The target is a YCII-related domain-containing protein from an Actinomycetes bacterium.

Target sequence: MTVTEPCYVAECTYAKDAAAKRAPFREAHLARVGMLSDEGALLLAGAFDDMSASLLVFAVESKEAVAAIIETDVYWKNKVWTSYKIRRLNRVVLEDR

Starting nanobody, numbered sequentially along the chain: QVQLVESGGGLVQAGGSLRLSCAASGRTFRIIAVGWFRQAPGKERESVAAIRTRSGTTHYADSVKGRFTISRDNSKNTVYLQMNSLKPEDTAVYYCAAAVRYYYRQGTKYEYWGQGTQVTVSS

Predicted structure:
């Protein structure tokens, strides 16, 4: 009954002053996050409470696709994100109850 | 694995209406978009309408805008194509198709297809 699916988890490290640094780019970033979610590419997006990193969960074909998405994000281009790590995860698919 | 079954095709006079259904089964949680396509004899298959499952956003071919409406039920396992003001040029085999994965450079790729249902519009 429980089903798993592969996905990619990206942890994108914030710059030290990311809360202030992201402010002029946040609207564009969140618009893109919404578009990626609508298209089925992005399952979850958020920032850790301590502002250390963003966590993004992708349903895309490869790590290379994830890297391309990250590196075209306004946060990457404007150094709001300074590095990232990508790991493959077999996520548990939770059906609506 | 996703299976799709179309129904609701038939013979109708010009100006009439039909409602096509596409029932999905199997790993339906994977479906990110459903599209309707059609193919008339001797012509290439063409997109008619599509719906994104998470947002409900719809898209239509210019030739059917204002006449056709794509929708889905609350269970999200059945997608409909309401076809109004039908014309003889709408005559075709209609297929539903599902996409289950986003491809970064390719966009929506429809990988699962039904067997089709015939729609014939007589003058």
């Amino acid at each position: 009954m429980t089903v798993t699916e592969p996905c990619y988890v990206a942890e994108c490290t914030y710059a030290k002053d990311a809360a202030a640094k992201r402010a002029p780019f946040r609207e564009a970033h969140l618009a893109r996050v919404g578009m990626l979610s609508d298209e089925g590419a992005l399952l979850l997006a958020g920032a850790f409470d301590d502002m250390s990193a963003s966590l993004l969960v992708f349903a895309v074909e490869s790590k290379e696709a994830v890297a391309a998405i990250i590196e075209t994000d306004v946060y990457w281009k404007n150094k709001v994100w300074t590095s990232y790590k990508i790991r493959r995860l077999n996520r548990v698919v939770l059906e609506d109850r | 694995q996703v299976q799709l079954v179309e129904s609701g095709g038939g013979l109708v006079q010009a100006g009439g209406s039909l409602r096509l259904s596409c029932a999905a089964s199997g790993r339906t949680f994977r479906i990110i978009a459903v599209g309707w396509f059609r193919q008339a004899p001797g012509k290439e298959r063409e997109s008619v309408a599509a719906i994104r499952t998470r947002s409900g956003t719809t898209h239509y071919a210019d030739s059917v805008k204002g006449r056709f409406t794509i929708s889905r039920d609350n269970s999200k396992n059945t997608v409909y194509l309401q076809m109004n003001s039908l014309k003889p040029e709408d005559t075709a085999v209609y297929y539903c198709a599902a996409a289950v994965r986003y491809y970064y450079r390719q966009g929506t790729k429809y990988e699962y297809w039904g067997q089709g249902t015939q729609v014939t519009v007589s003058s």

Nothing here has been measured: all structures and effects on binding are computed predictions.

## Variant 1: position 30

If built, would a binder changing arginine 30 to leucine beat the starting design, our template?

Result: Probably not; they are predicted to be about even. Arg30 forms a salt bridge with the target's Glu5, whereas Leu30 only rests against it. The charge therefore seems dispensable in this setting. The template keeps arginine.

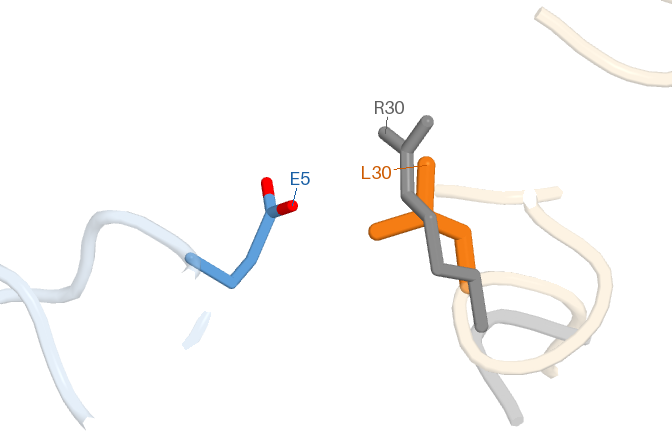
Arginine 30 to leucine beside target Glu5, with the old side chain gray, the new one orange and target residues blue. These views use one predicted model apiece and draw its polar contacts as dashes; some don't hold up in repeat predictions, and the text doesn't count them.

## Variant 2: positions 32 and 55

Would changing isoleucine 32 to threonine and serine 55 to isoleucine leave binding unaffected?

Result: No, predicted binding drops. In the template, Ile32 lies against target Gly40, and Ser55 hydrogen-bonds to target Asp38. Threonine offers less nonpolar surface and isoleucine has no hydroxyl, so either change could be responsible. The variant cannot be placed reliably on the target.

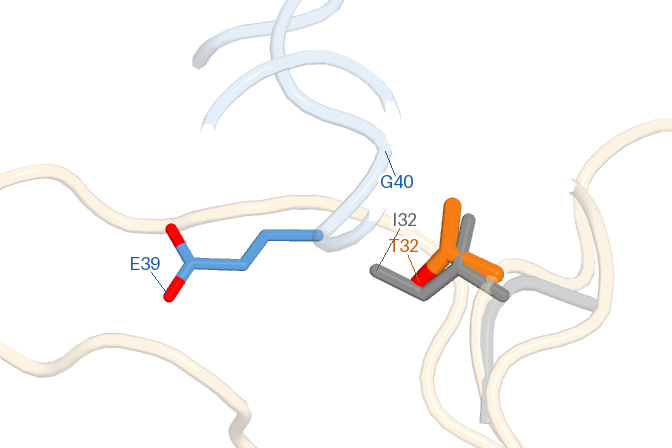
Isoleucine 32 to threonine, with target Glu39 and Gly40.

## Variant 3: position 104

Good or bad for binding: tyrosine 104 to isoleucine?

Result: Very bad, according to the prediction. The binder's Tyr104 lies against Ala68 and Ile69 on a target helix. Where Ile104 would sit is uncertain, but a shorter, branched side chain may be unable to cover that nonpolar patch as the ring does.

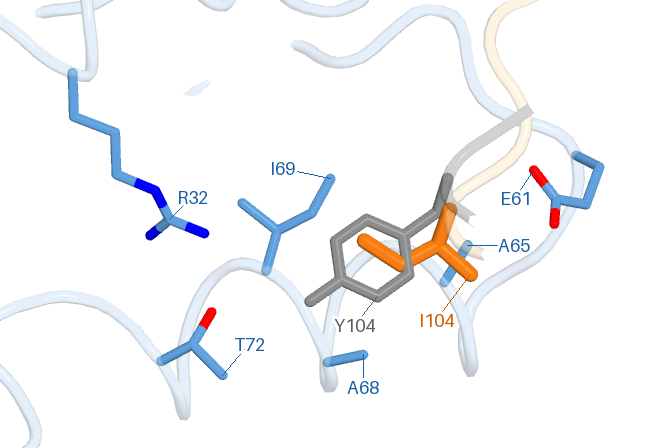
Tyrosine 104 to isoleucine, near target Ala65, Ala68 and Ile69.

## Variant 4: positions 52 and 102

What is the expected effect on binding of arginine 52 to histidine plus tyrosine 102 to asparagine?

Result: Negative. The template's Arg52 forms a salt bridge with target Asp38, while its Tyr102 contacts target Glu39 and Ala41. No dependable structure emerges for the variant, and the cost of losing the charge cannot be separated from that of losing the ring.

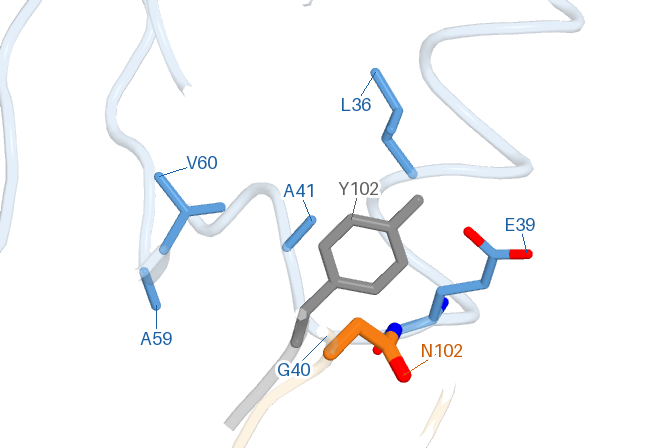
Tyrosine 102 to asparagine, overlaid on the template's pose, with target Glu39 and Ala41.

## Variant 5: positions 29 and 104

Would a variant with phenylalanine 29 to tyrosine and tyrosine 104 to leucine outperform the template?

Result: Probably not; its computed binding falls short. Phe29 nestles against the target's Val3, Glu5 and Val93, and Tyr104 against the target's Ala68 and Ile69. The new contacts are uncertain. Leucine may, like isoleucine, be a poor substitute for the ring at 104, although the added hydroxyl at 29 could also matter.

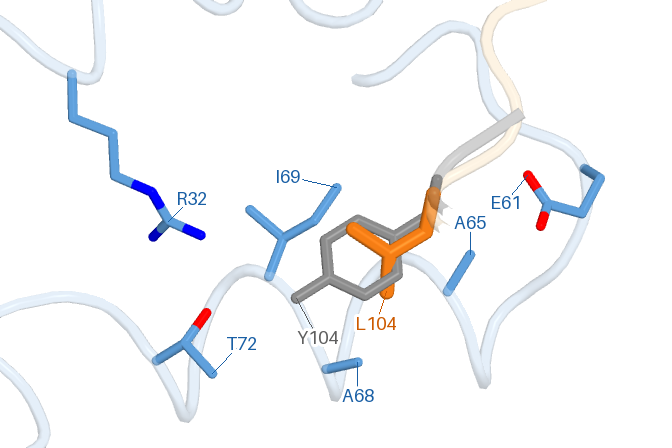
Tyrosine 104 to leucine, with target Ala65, Ala68 and Ile69.

## Variant 6: position 27

Is it true that arginine 27 to histidine would leave binding unaffected?

Result: Yes, modelled binding is essentially the same. Arg27 makes a salt bridge with target Glu5 and a hydrogen bond to the backbone of target Thr4. His27 holds no lasting contact, which suggests those bonds add little, as is common where water competes for polar groups. The template stays.

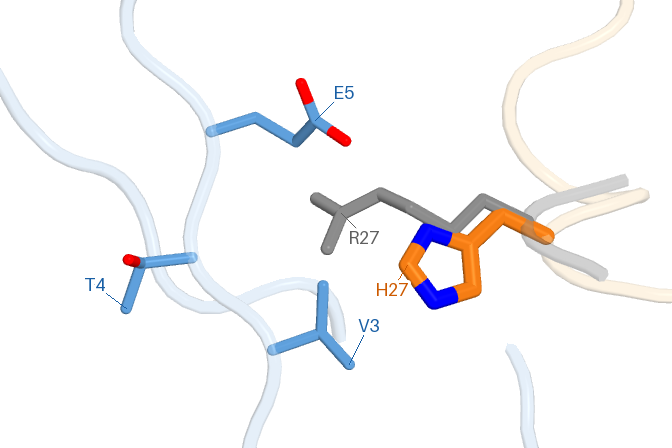
Arginine 27 to histidine, with target Val3, Thr4 and Glu5.

## Variant 7: position 102

Is tyrosine 102 to arginine good or bad for binding?

Result: Bad, with a large predicted loss. Tyr102 leans on the target's Glu39 and Ala41, and the arginine variant finds no convincing placement. A nearby acid might seem to invite a positive charge, but this site appears to prefer an aromatic face.

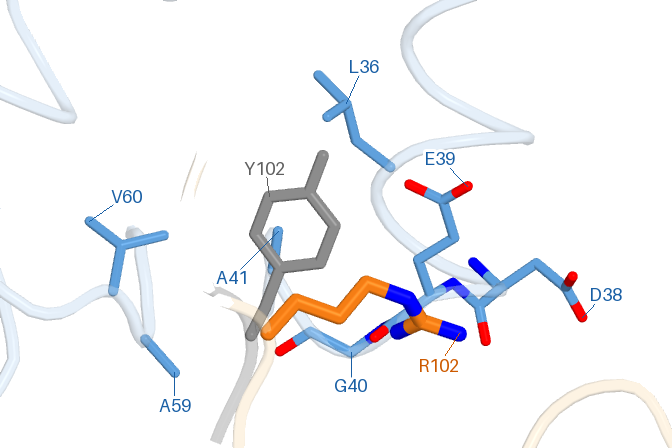
Tyrosine 102 to arginine, overlaid on the template's pose, with target Asp38, Glu39 and Ala41.

## Variant 8: position 55

What is the predicted effect of serine 55 to histidine on binding?

Result: Positive. Ser55 hydrogen-bonds to target Asp38; His55 still lies against that residue but bonds to target Ser37. The binder's Thr57 now bonds to Asp38, and its Tyr104 gains a backbone hydrogen bond to target Glu61 and contact with target Ala65. The benefit may thus come from better seating overall. This variant becomes the template.

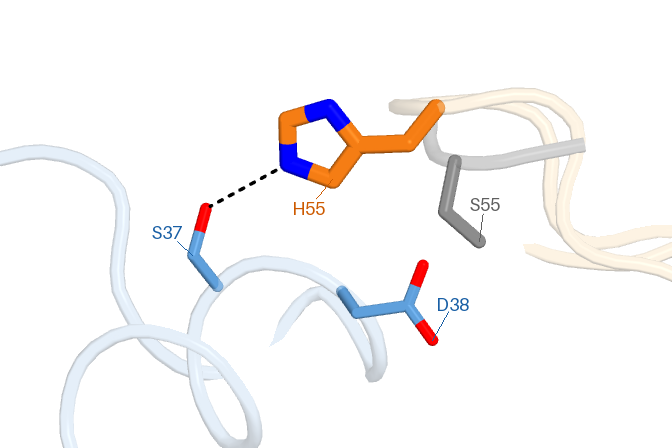
Serine 55 to histidine, with target Ser37 and Asp38.

## Variant 9: position 52

Assuming the arginine 52 to serine variant were built, would it beat the template?

Result: Probably not; it is expected to bind far worse. Arg52 lies along the target's Asp38 and Glu39, forming a salt bridge with the former. The variant's arrangement is unclear, but serine is uncharged and probably too short to reach this acidic pair.

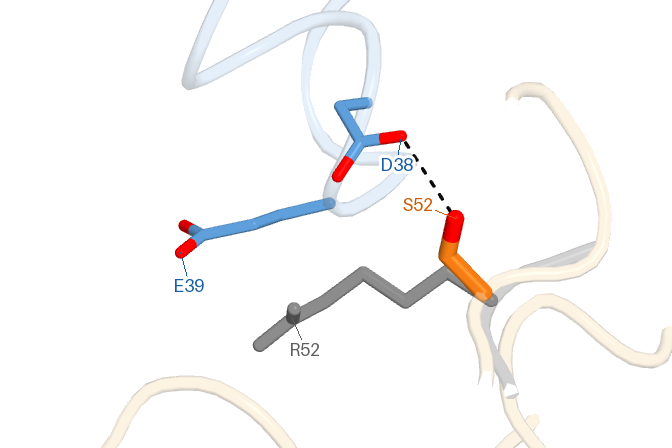
Arginine 52 to serine, with target Asp38 and Glu39.

## Variant 10: position 108

Would binding stay the same after changing threonine 108 to valine?

Result: No, it is predicted to rise. Thr108 has no consistent contact with the target, and Val108 only grazes target Glu39, while the binder's Arg52 loses its salt bridge to target Asp38. These contacts do not explain the gain. Val108 joins the template.

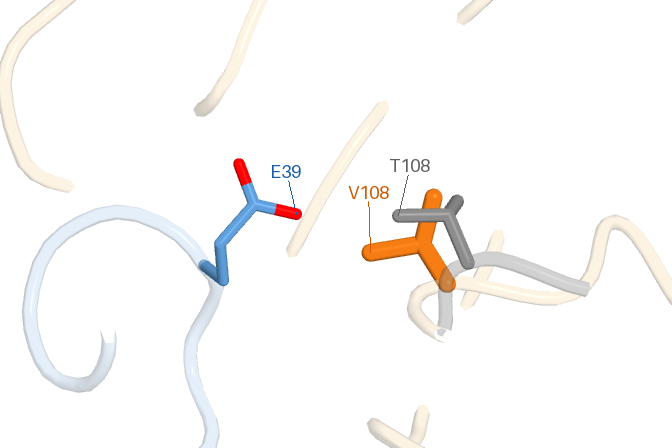
Threonine 108 to valine, with target Glu39.

## Variant 11: positions 29 and 104

Good or bad for binding: phenylalanine 29 to glutamate together with tyrosine 104 to histidine?

Result: Bad, by a wide computed margin. Phe29 contacts target Val3, Glu5 and Val93, and Tyr104 spans target Ala65, Ala68 and Ile69. Glutamate might repel Glu5, and histidine might cover less of the helix. With two changes and no trustworthy structure, neither can be singled out.

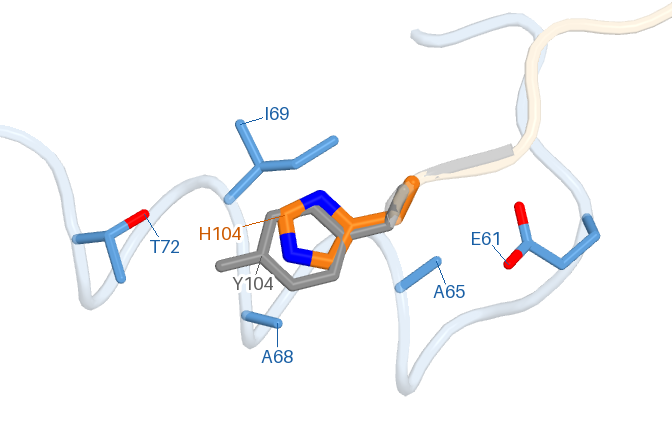
Tyrosine 104 to histidine, with target Glu61, Ala65, Ala68 and Ile69.

## Variant 12: positions 29 and 102

What effect on binding is expected from phenylalanine 29 to methionine plus tyrosine 102 to tryptophan?

Result: Positive. Trp102 keeps tyrosine's contacts with target Leu36, Glu39 and Ala41, reaches target Val60 and adds a hydrogen bond to Glu39. Met29 gives up phenylalanine's packing and merely brushes target Val3. The larger ring is a plausible source of the gain, but the two changes come together, and both enter the template.

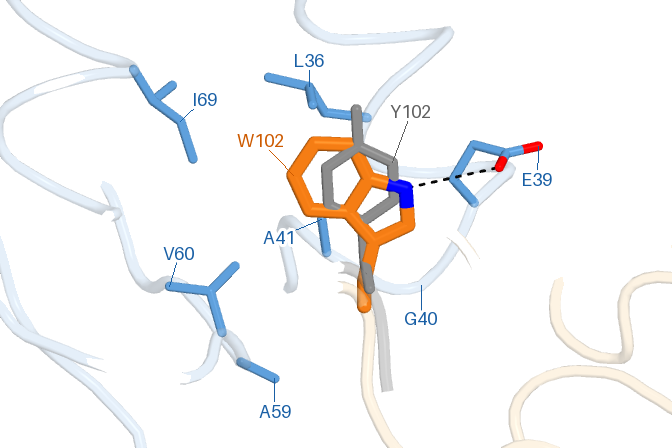
Tyrosine 102 to tryptophan, with target Leu36, Glu39, Ala41 and Val60.

## Variant 13: position 54

Would a variant changing arginine 54 to glutamine bind better than the template?

Result: Probably not; the prediction puts them about level. Arg54 hydrogen-bonds to the backbone of target Leu42, whereas Gln54 only skims target Ser37 and Asp38. That bond appears to contribute little. The template retains arginine.

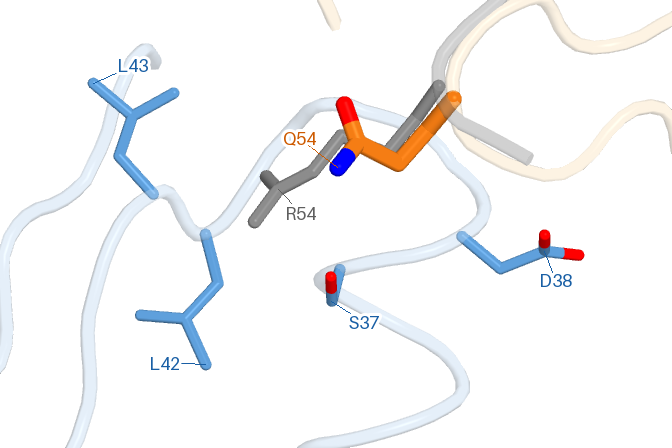
Arginine 54 to glutamine, with target Ser37, Asp38 and Leu42.

## Variant 14: position 30

Is it true that arginine 30 to tyrosine would make no difference to binding?

Result: No, computed binding falls. Arg30 forms a salt bridge with target Glu5, despite sitting near the positive target Arg91. Tyr30 instead rests on Glu5 and hydrogen-bonds to the backbone of target Thr4. Since leucine is tolerated in the starting design, lost charge may not be the whole reason; the bulky ring may fit less well.

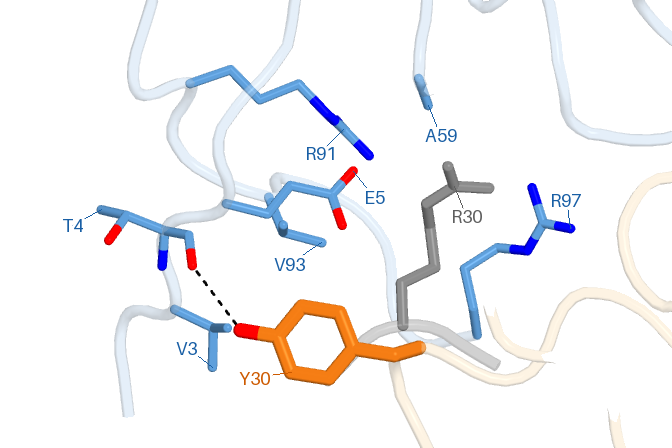
Arginine 30 to tyrosine, with target Thr4, Glu5 and Arg91.

## Variant 15: positions 29 and 108

Is methionine 29 to leucine, combined with valine 108 to glutamate, good or bad for binding?

Result: Bad; predicted binding drops sharply. Leu29 trades methionine's light touch on target Val3 for packing against target Val93 and Glu95, and the binder's Arg52 regains its salt bridge to target Asp38. Glu108, like valine, grazes target Glu39, so repulsion between the two acids may outweigh those added contacts. This pair alone cannot settle it.

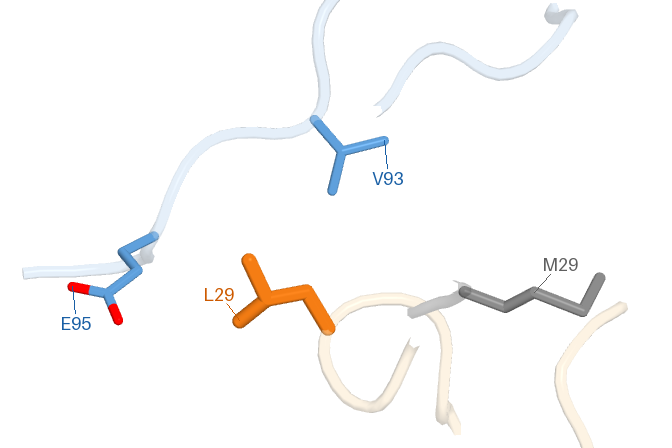
Methionine 29 to leucine, with the template overlaid on the variant's pose beside target Val93 and Glu95.

## Variant 16: position 102

What is the modelled effect of tryptophan 102 to phenylalanine on binding?

Result: Negative. Phe102 still meets target Glu39 and Ala41, but loses tryptophan's contacts with target Leu36 and Val60 and its hydrogen bond to Glu39. Tryptophan's breadth and ring NH seem to offer more than aromatic character alone.

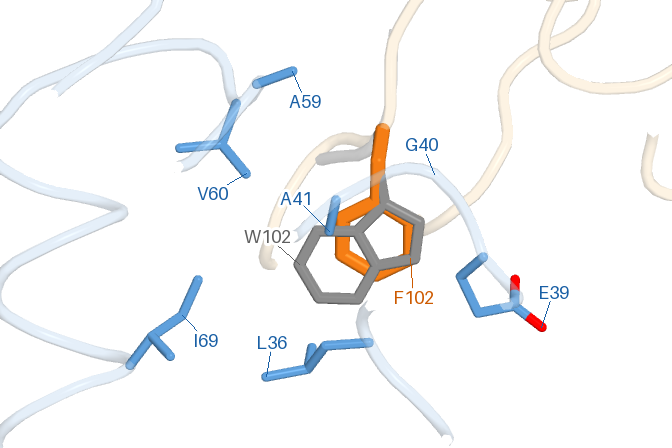
Tryptophan 102 to phenylalanine, with target Leu36, Glu39, Ala41 and Val60.

## Variant 17: position 29

Would methionine 29 to leucine, made on its own, beat the template?

Result: Probably not; expected binding is about equal. Met29 scarcely reaches target Val3, and Leu29 makes no stable contact here, so little is lost. This points to Glu108, alone or in combination with leucine, as the problem in variant 15. Methionine stays.

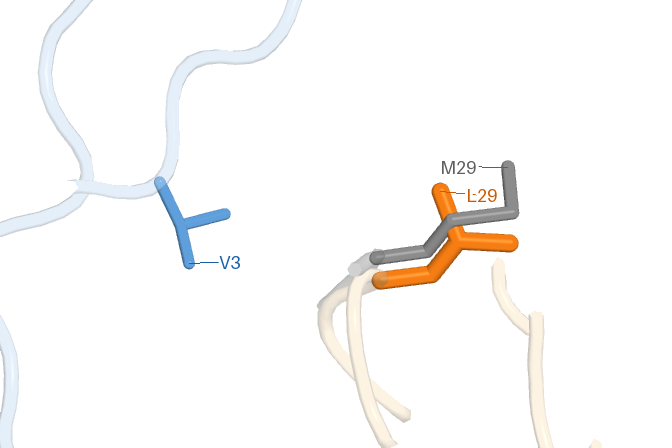
Methionine 29 to leucine, with target Val3.

## Variant 18: position 103

Would tyrosine 103 to glycine leave binding as it is?

Result: No, a steep drop is predicted. Tyr103 presses against target Glu61, and the variant cannot be positioned with confidence. Glycine removes that side chain and may also loosen the binder's CDR3 loop, which carries Trp102 and Tyr104 on either side.

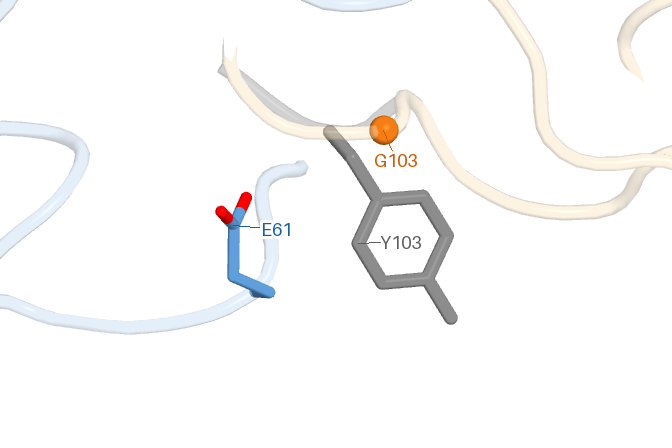
Tyrosine 103 to glycine, overlaid on the template's pose, with target Glu61.

## Variant 19: position 30

Good or bad for binding: arginine 30 to glycine?

Result: Bad, in the prediction. Gly30 loses the salt bridge to target Glu5 and, unlike leucine, keeps no contact there. The binder's Trp102 also loses its hydrogen bond to target Glu39. New contacts, from Met29 to target Val93 and from Arg54 to target Leu43, apparently do not compensate.

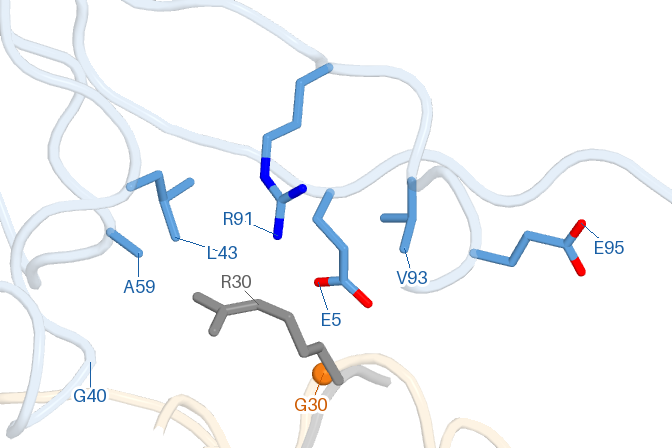
Arginine 30 to glycine, with target Glu5, Leu43, Arg91 and Val93.

## The final design

The best design is variant 12, which carries phenylalanine 29 to methionine, serine 55 to histidine, tyrosine 102 to tryptophan and threonine 108 to valine. It is predicted to bind far better than the starting nanobody, with moderate confidence in the modelled interface.

Final sequence: QVQLVESGGGLVQAGGSLRLSCAASGRTMRIIAVGWFRQAPGKERESVAAIRTRHGTTHYADSVKGRFTISRDNSKNTVYLQMNSLKPEDTAVYYCAAAVRWYYRQGVKYEYWGQGTQVTVSS

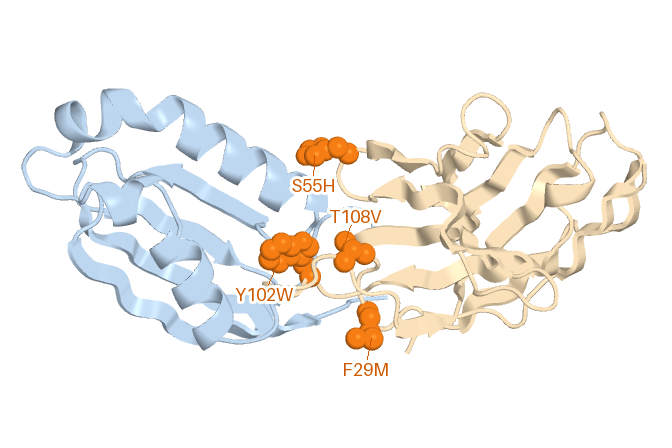
The final complex, with the target pale blue, the binder pale orange and side chains that differ from the start as orange spheres.

## What this target wants

The predictions favor three large aromatic residues in the binder's CDR3. Tryptophan at 102 covers target Leu36, Ala41 and Val60 and bonds to target Glu39; tyrosine at 103 meets target Glu61; and tyrosine at 104 lies along target Ala65, Ala68 and Ile69. Around the target's acidic Asp38 and Glu39, they favor a long, positive arginine at binder position 52, histidine at 55 and a small, nonpolar valine at 108.

Binder positions 27, 29 and 54 each tolerate a substitution, and position 30 appears to accept arginine or leucine against target Glu5. The predictions argue against shrinking the rings at 102 to 104, placing arginine at 102, shortening Arg52, using glycine or tyrosine at 30 and, probably, putting a negative charge at 108.